Mutations in an antibody Fv against a Planctomycetota SCP2 domain-containing protein

The starting design is an antibody Fv that sits across two helical stretches and an intervening loop of its target, an SCP2 domain-containing protein from Planctomycetota. The structures, and every verdict on whether a mutation strengthens, weakens or preserves binding, are computed rather than measured.

Target sequence: MAYIRMNERPEIPDYITHTEYFNHLLKDRVNNSPISKIPNLSAIIQFEITDRGKGIWYVVVENGFVTEVTKEMLEKPTCVFILDSDTFLSILRREITPQKAFFKGKVTIKGNMLLALKMNILVEYM

Starting design, numbered sequentially along each chain: VH: QVQLVQSGAEVKKPGASVKVSCKASGYTSDTKTLHWVRQAPGQGLEWMGYIIPKQGLSKYNEKFRGKATMTSDTSASTAYMELSSLRSDDTAVYYCARMGEDSIDLEYWGQGTTVTVSS VL: DIVMTQSPSTLSASVGDRVTITCKASQDLGNELAWYQQKPGKAPKLLISDASTLQSGVPSRFSGSGSGTEFTLTISSLQPDDFATYFCQQVNILSATFGQGTKLEIK

Here is the predicted structure of the unmutated complex.
């Protein structure tokens, strides 16, 4: 029987939707592994996906762990990322960097810009 | 081919204002992010800020907050930078610069606008 | 704020020499560092993106290396056209900082 690496970042399948990503791939990792490069981070990160089954997801980070992934509205997110599905999935697959997407106008950022600088670290975890 | 053409040289007295323009042309002239960079005589390059016109977003180097105002007119493919309350140490060449297609680095540069502030 | 420190500030060399210019960043940049060349009276010209990616039309004698906080620009065999001032730069969503420059002069 092949062993299962429960705490590794899973590969992002070519067929995955952003909805399946948030609701399954990311959510299944809640409390399982730390974001090792930012072990003291606590934040509420809002993702608004603007097409293809659009919606808003909240990713709650507490002391470097993702502790919750939810569509239930949370007040006062620390940082908000607004982008379309293709841009979101391209960033996850490392086909475009978060900074390049921002400067090309493919991502809108609201809230704490210092947290937004950590986008590359978040993408590496996510 | 993208080109950035800036307005001509300006000579101003202390206390005046100046507005430098930067007009883009070419098939990629609707690129979102534009930077402003200054170079005082005999000195290095100093980043002043960027503007992303379609998002209404600008970010200034803190040194130039309150001194410089960056704006754009996307219908004319023209960006502007206004310097207020000019002093002699504002004498410099002012460049606009824009990122290329494949990187966030400044691939396209205007020819520079010399602003001279003297009594 | 990110501090970008170049060394040396001035470099004297002869045609045919190999030269190396160093840029140090106060923070980890990954590979997101650019190099520019500037000749007197002209706008800067982008040479290298992402630490090592040579821009179109830039001669192959130019190369870049490094990651994290330390980066180098190397010119393998200087030509007369290469005597100029060189700048490194980082860009992020909060700032875009240039190094102070390295003036490459003929010996």
């Amino acid at each position: 029987m092949a062993y299962i690496r429960m705490n590794e970042r899973p590969e992002i399948p070519d067929y995955i939707t952003h909805t399946e990503y948030f609701n399954h791939l990311l959510k299944d990792r809640v409390n399982n592994s730390p974001i090792s490069k930012i072990p003291n981070l606590s934040a509420i990160i809002q993702f608004e996906i603007t097409d293809r089954g659009k919606g808003i997801w909240y990713v709650v980070v507490e002391n470097g762990f993702v502790t919750e992934v939810t569509k239930e509205m949370l007040e006062k997110p620390t940082c908000v990322f607004i982008l379309d599905s293709d841009t979101f999935l391209s960033i996850l697959r490392r086909e475009i960097t978060p900074q390049k997407a921002f400067f090309k106008g493919k991502v809108t950022i609201k809230g704490n810009m210092l947290l937004a600088l950590k986008m590359n670290i978040l993408v590496e975890y996510m | 081919q993208v080109q950035l053409v800036q307005s001509g040289a300006e000579v101003k007295k202390p206390g005046a204002s100046v507005k430098v323009s930067c007009k883009a042309s070419g098939y990629t002239s609707d690129t979102k992010t534009l930077h402003w960079v200054r170079q005082a005589p005999g000195q290095g390059l100093e980043w002043m800020g960027y503007i992303i016109p379609k998002q209404g977003l600008s970010k200034y180097n803190e040194k130039f907050r309150g001194k410089a105002t960056m704006t754009s007119d996307t219908s004319a493919s023209t960006a502007y930078m206004e310097l207020s309350s000019l002093r002699s140490d504002d004498t410099a060449v002012y460049y606009c610069a824009r990122m290329g297609e494949d990187s966030i680095d400044l691939e396209y540069w205007g020819q520079g606008t010399t602003v001279t502030v003297s009594s | 704020d990110i501090v970008m420190t170049q060394s040396p500030s001035t470099l004297s060399a002869s045609v045919g020499d190999r030269v190396t210019i160093t840029c140090k960043a106060s923070q980890d940049l990954g590979n997101e560092l650019a190099w520019y060349q500037q000749k007197p009276g002209k706008a800067p010209k982008l040479l290298i993106s992402d630490a090592s990616t040579l821009q179109s039309g830039v001669p192959s004698r130019f190369s870049g290396s490094g990651s994290g906080t330390e980066f180098t620009l190397t010119i393998s065999s200087l030509q007369p056209d290469d005597f100029a001032t060189y700048f490194c730069q980082q860009v992020n969503i909060l700032s875009a900082t240039f190094g102070q420059g390295t003036k490459l002069e003929i010996k």

Target Phe103 lies among heavy Thr33, Tyr50, Met99 and Ile104 and light Val91 and Ile93. Heavy Ile52 and Leu57 cover target Phe102, while light Asn92, Ile93 and Leu94 in CDR-L3 rest on the hydrophobic helix around target Leu117.

Step 1 mutates light asparagine 92 to lysine, and the variant is predicted to bind far less tightly than the starting design, which remains the incumbent. Light Asn92 lies against target Leu117, whereas the variant has no reliable placement. A charge may be unwelcome beside that leucine.

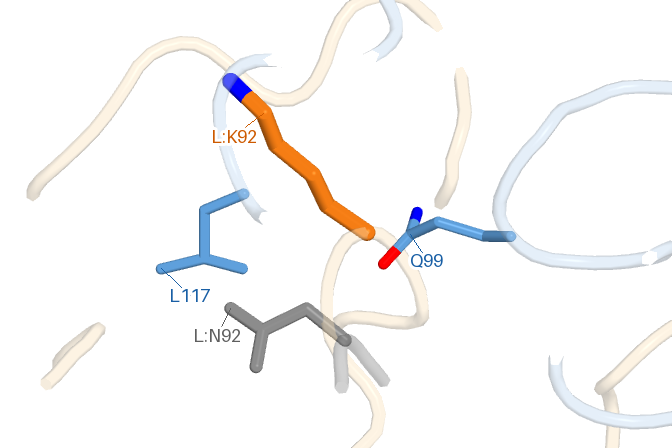
Light asparagine 92 to lysine, overlaid on the earlier pose, with the old side chain gray, the new one orange and target Gln99 and Leu117 blue. Only one of the repeated predictions is pictured each time, with dashes for its possible hydrogen bonds; only those that persist from model to model count as bonds in the text.

In step 2, binding after heavy lysine 32 to asparagine is predicted to be stronger. The lysine has no lasting contact, while the asparagine grazes target Phe103 and Lys104, and heavy Gln55 gains a hydrogen bond to the backbone of target Gly105. Removing a positive charge near target Lys104 plausibly relieves repulsion. The mutation is kept.

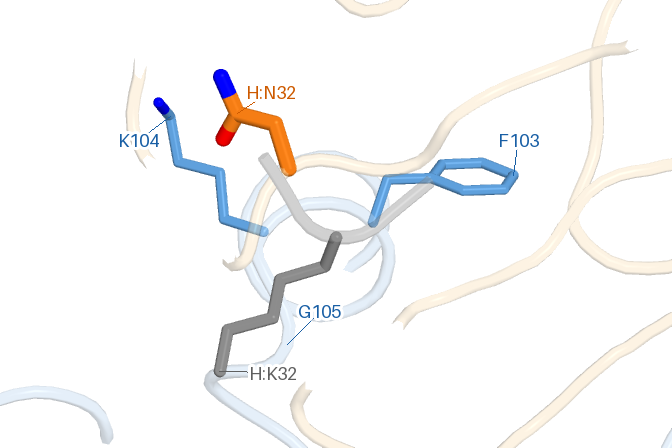
Heavy lysine 32 to asparagine, with target Phe103, Lys104 and Gly105.

Under light glutamate 32 to tyrosine, step 3, modelled affinity rises. The incumbent's glutamate hydrogen-bonds to target Asn120. Tyrosine preserves that bond and also packs against the residue, which may explain the gain. It is carried forward.

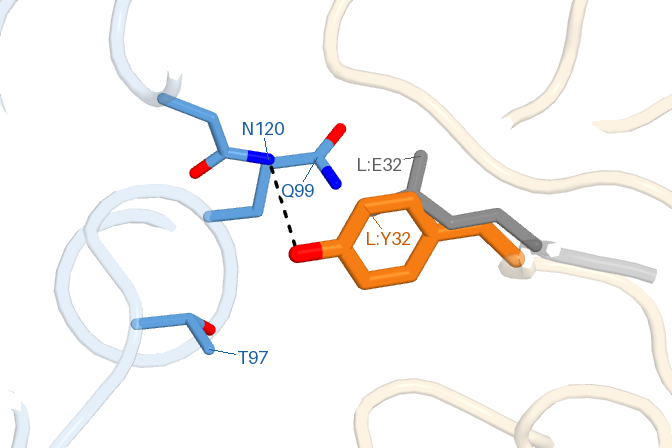
Light glutamate 32 to tyrosine, with target Thr97, Gln99 and Asn120.

Step 4 evaluates heavy tyrosine 50 to glutamine, heavy serine 103 to tyrosine, light asparagine 92 to alanine and light isoleucine 93 to phenylalanine, which together badly hurt predicted binding. Heavy Tyr50 and light Ile93 both cover target Phe102 and Phe103 in the incumbent. The variant cannot be placed with confidence, leaving the cause unresolved, and is dropped.

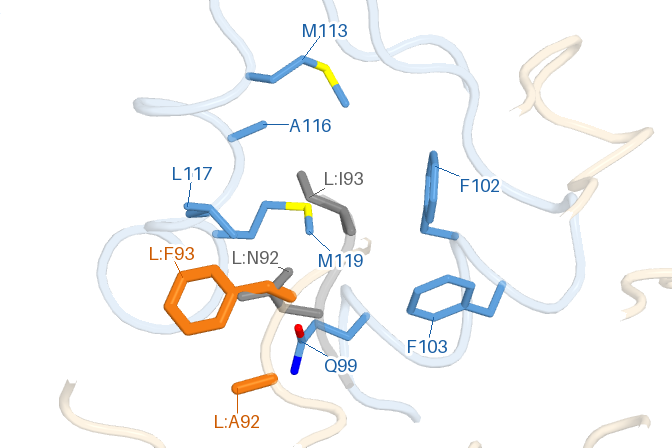
Light isoleucine 93 to phenylalanine and asparagine 92 to alanine, overlaid on the earlier pose near target Phe102, Phe103 and Leu117.

In step 5, heavy lysine 54 to histidine, heavy isoleucine 104 to methionine, light valine 91 to phenylalanine and light isoleucine 93 to valine are expected to leave the Fv binding much less tightly. Heavy position 54 loses target Gly105, and the shorter light Val93 no longer reaches target Met119. The other mutated positions keep their partners, so the contacts hardly explain so large a fall. The incumbent stays.

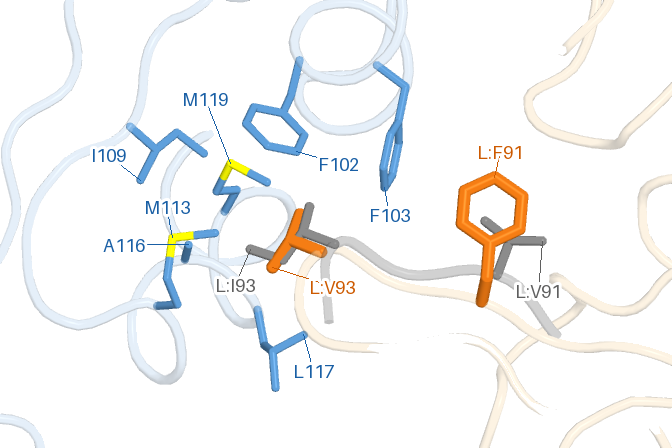
Light isoleucine 93 to valine and valine 91 to phenylalanine, with target Phe102, Phe103 and Met119.

The step 6 variant, with heavy serine 103 to phenylalanine, heavy aspartate 105 to tyrosine, light valine 91 to isoleucine and light isoleucine 93 to phenylalanine, is predicted to bind far less tightly. Both new phenylalanines find packing, but light positions 91 and 93 let go of target Phe103, and heavy Thr33 loses its backbone-to-backbone hydrogen bond with it. The added bulk may unseat that central residue. Nothing is kept.

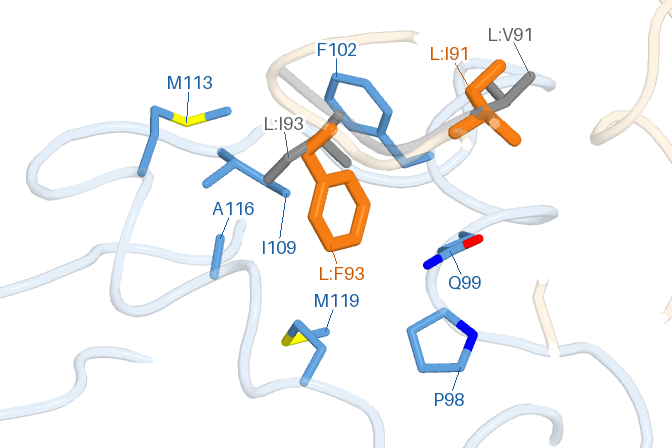
Light isoleucine 93 to phenylalanine and valine 91 to isoleucine, with target Pro98, Gln99, Phe102 and Ile109.

In step 7, computed binding after heavy asparagine 32 to tyrosine, tyrosine 50 to phenylalanine, methionine 99 to valine and serine 103 to phenylalanine is weaker. Heavy Tyr32 and Val99 make no stable contact, heavy Phe50 loses target Phe102, and heavy Thr33 loses its hold on target Phe103. The new heavy Phe103 meets target Phe103 and Lys104, apparently without compensating. The set is discarded.

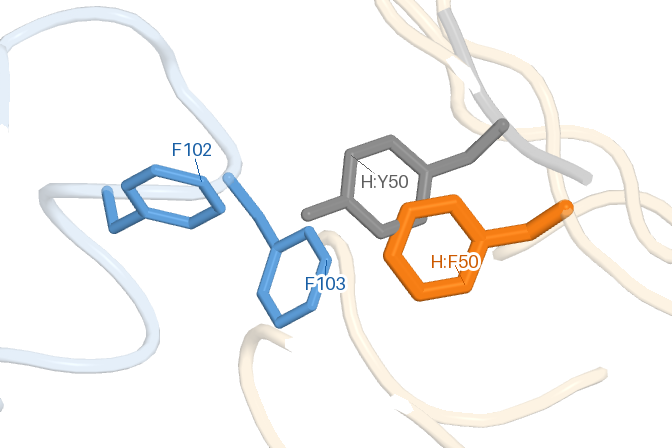
Heavy tyrosine 50 to phenylalanine, with target Phe102 and Phe103.

Under light asparagine 92 to tyrosine, step 8, predicted affinity falls. The ring still touches target Leu117, but light Tyr32 stops packing against target Asn120, suggesting that the larger side chain disturbs a neighbour. Asparagine stays.

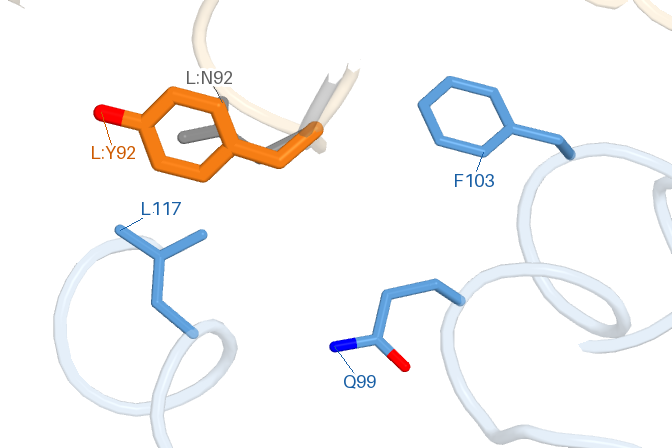
Light asparagine 92 to tyrosine, with target Gln99, Phe103 and Leu117.

Step 9 evaluates heavy glutamine 55 to asparagine with light valine 91 to isoleucine, which helps modelled binding. The shorter heavy Asn55 gives up hydrogen bonds to target Gly105 and Thr108, while light Ile91 stays on target Phe103. Its extra carbon might improve the fit, but the contacts show no clear gain and neither mutation is isolated. Both join the incumbent.

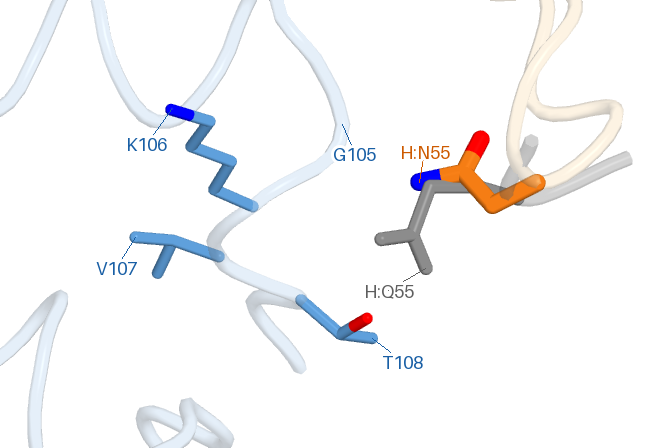
Heavy glutamine 55 to asparagine, with target Gly105, Lys106, Val107 and Thr108.

In step 10, heavy threonine 31 to glycine, heavy leucine 57 to threonine, heavy serine 58 to threonine and light leucine 29 to valine are expected to tighten binding. None gains a contact, and heavy Thr57 only brushes target Phe102, which the leucine covered. The benefit may be indirect: heavy Asn32 and Met99 now lean on target Lys104, and heavy Asn55 hydrogen-bonds to target Thr108. All are kept.

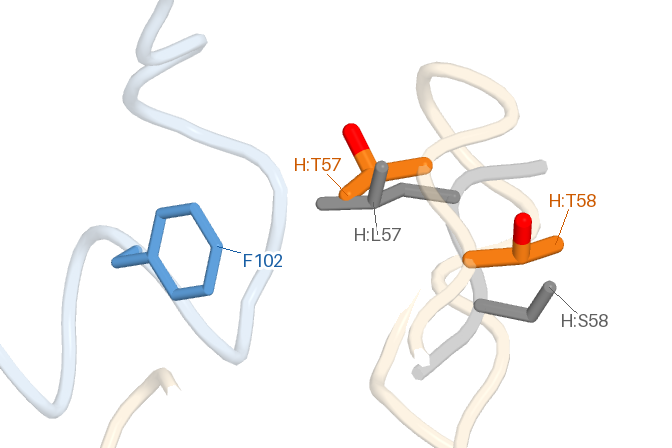
Heavy leucine 57 to threonine and serine 58 to threonine, with target Phe102.

The step 11 variant, heavy isoleucine 104 to leucine, is predicted to bind about as tightly as the incumbent. Both isomers cover target Lys100 and Phe103, and leucine's added contact with target Gln99 brings no evident advantage. Isoleucine remains.

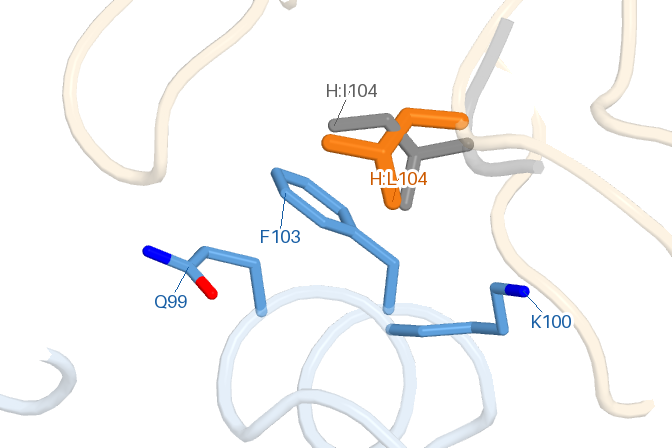
Heavy isoleucine 104 to leucine, with target Gln99, Lys100 and Phe103.

In step 12, predicted binding after heavy methionine 99 to tyrosine and isoleucine 104 to tryptophan is much weaker. Heavy Tyr99 adds hydrogen bonds to the backbone of target Phe103 and Lys104, yet heavy Trp104 trades target Lys100 for Gln99, and light Tyr32 loses the bond and packing it now has with that glutamine. The large rings may crowd the site, and neither is kept.

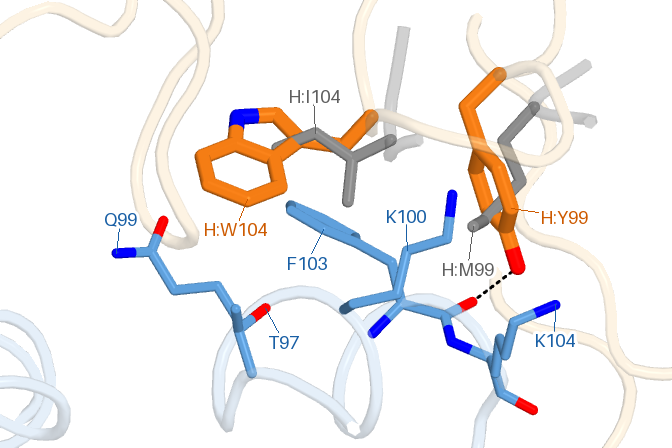
Heavy methionine 99 to tyrosine and isoleucine 104 to tryptophan, with target Gln99, Lys100, Phe103 and Lys104.

Under heavy asparagine 32 to aspartate, isoleucine 52 to proline, glutamate 101 to aspartate and serine 103 to isoleucine, step 13, modelled affinity drops sharply. The salt bridge to target Lys104 merely passes from heavy position 101 to 32. Heavy Pro52 loses target Phe102, and heavy Lys54 and Asn55 release target Gly105 and Thr108, perhaps because proline reshapes CDR-H2. The incumbent stands.

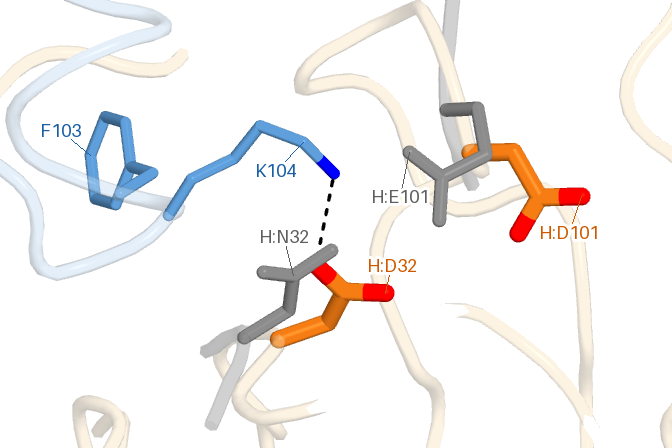
Heavy asparagine 32 to aspartate and glutamate 101 to aspartate, with target Phe103 and Lys104.

Step 14 evaluates heavy asparagine 55 to aspartate, heavy isoleucine 104 to leucine, light tyrosine 32 to phenylalanine and light asparagine 92 to proline, which severely hurt predicted binding. No dependable pose emerges. Since the leucine is tolerated alone, likelier causes are the proline beside target Leu117 or the altered hydrogen-bond partners of target Gln99 and Thr108. The set is dropped.

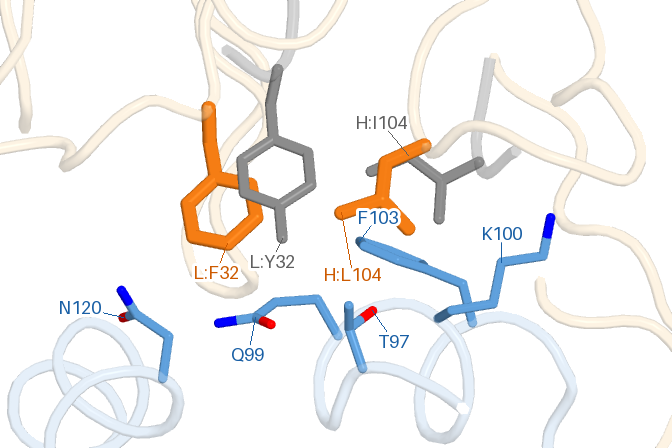
Heavy isoleucine 104 to leucine and light tyrosine 32 to phenylalanine, with target Gln99, Lys100, Phe103 and Asn120.

In step 15, heavy glutamate 101 to aspartate is expected to leave binding about as tight. Either acid forms a salt bridge with target Lys104, suggesting some latitude in length. The incumbent retains glutamate.

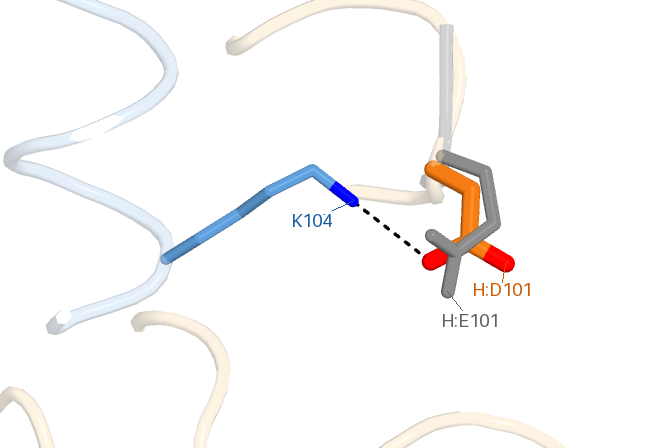
Heavy glutamate 101 to aspartate, with target Lys104.

The step 16 variant, with heavy asparagine 32 to tryptophan, heavy isoleucine 52 to tyrosine, heavy asparagine 55 to tyrosine and light leucine 94 to isoleucine, is predicted to bind far less tightly. Large rings replace compact residues that meet target Lys104, Phe102 and Thr108. Crowding is plausible, though there is no trustworthy pose to confirm it. The incumbent is unchanged.

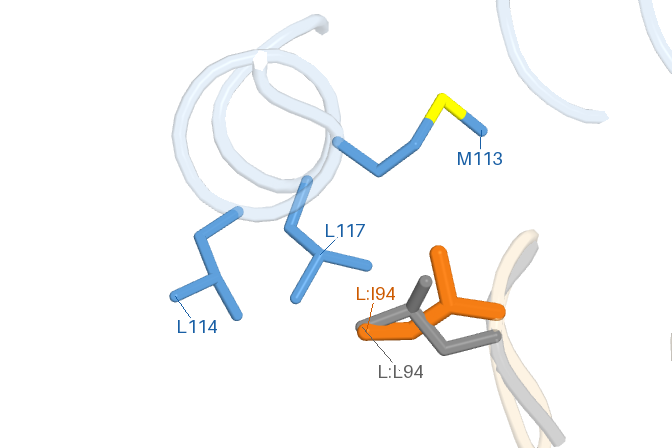
Light leucine 94 to isoleucine, with target Met113, Leu114 and Leu117.

In step 17, computed binding after heavy lysine 54 to methionine, heavy aspartate 102 to leucine, light isoleucine 93 to phenylalanine and light leucine 94 to tyrosine is much weaker. The heavy replacements keep their contacts, and light Tyr94 adds a hydrogen bond to the backbone of target Met113. However, light Phe93 again leaves target Phe103, a possible cause, and heavy Met99 slips off target Lys104. None is adopted.

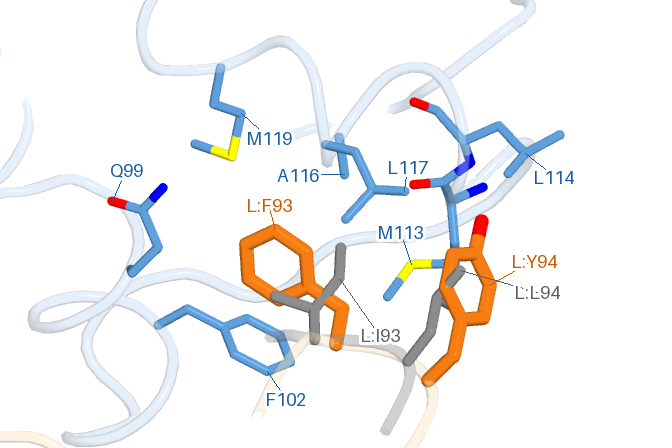
Light isoleucine 93 to phenylalanine and leucine 94 to tyrosine, with target Phe102, Met113, Leu117 and Met119.

The best design is the incumbent from step 10, predicted to bind far more tightly than the start. It carries heavy Gly31, Asn32, Asn55, Thr57 and Thr58 with light Val29, Tyr32 and Ile91.

Final design: VH: QVQLVQSGAEVKKPGASVKVSCKASGYTSDGNTLHWVRQAPGQGLEWMGYIIPKNGTTKYNEKFRGKATMTSDTSASTAYMELSSLRSDDTAVYYCARMGEDSIDLEYWGQGTTVTVSS VL: DIVMTQSPSTLSASVGDRVTITCKASQDVGNYLAWYQQKPGKAPKLLISDASTLQSGVPSRFSGSGSGTEFTLTISSLQPDDFATYFCQQINILSATFGQGTKLEIK

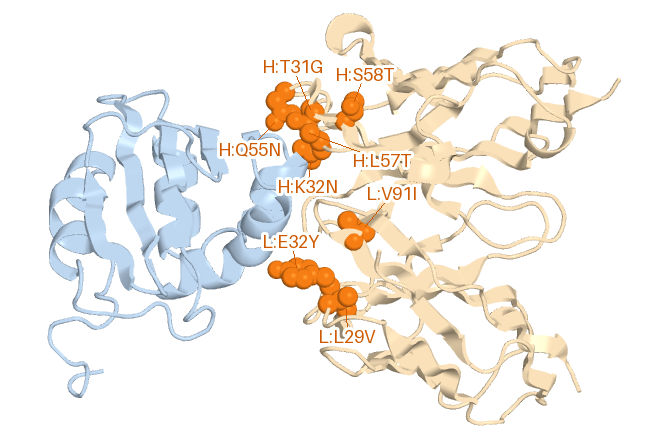
The final complex, with the target pale blue, the binder pale orange and side chains that differ from the start as orange spheres.

The predictions favor a close hydrophobic fit around target Phe102 and Phe103, built from heavy Tyr50, Ile52, Met99 and Ile104 (or leucine) and light Ile91 and Ile93, with heavy Thr33 bonding to the target backbone. Light Ile93 and Leu94 extend the packing to target Met113 and Leu117, and light position 92 fares better with asparagine than with lysine or tyrosine.

At the rim, they favor tyrosine over glutamate at light position 32 and asparagine over lysine at heavy position 32. Either acid at heavy position 101 pairs with target Lys104, and a small amide at heavy position 55 reaches target Thr108. They disfavor sets that add prolines to the contact loops or large rings to the core, notably phenylalanine at light position 93, although those mutations appear only in combination. New contacts do not improve predicted binding in the variants that give up light Ile93's or heavy Thr33's hold on target Phe103.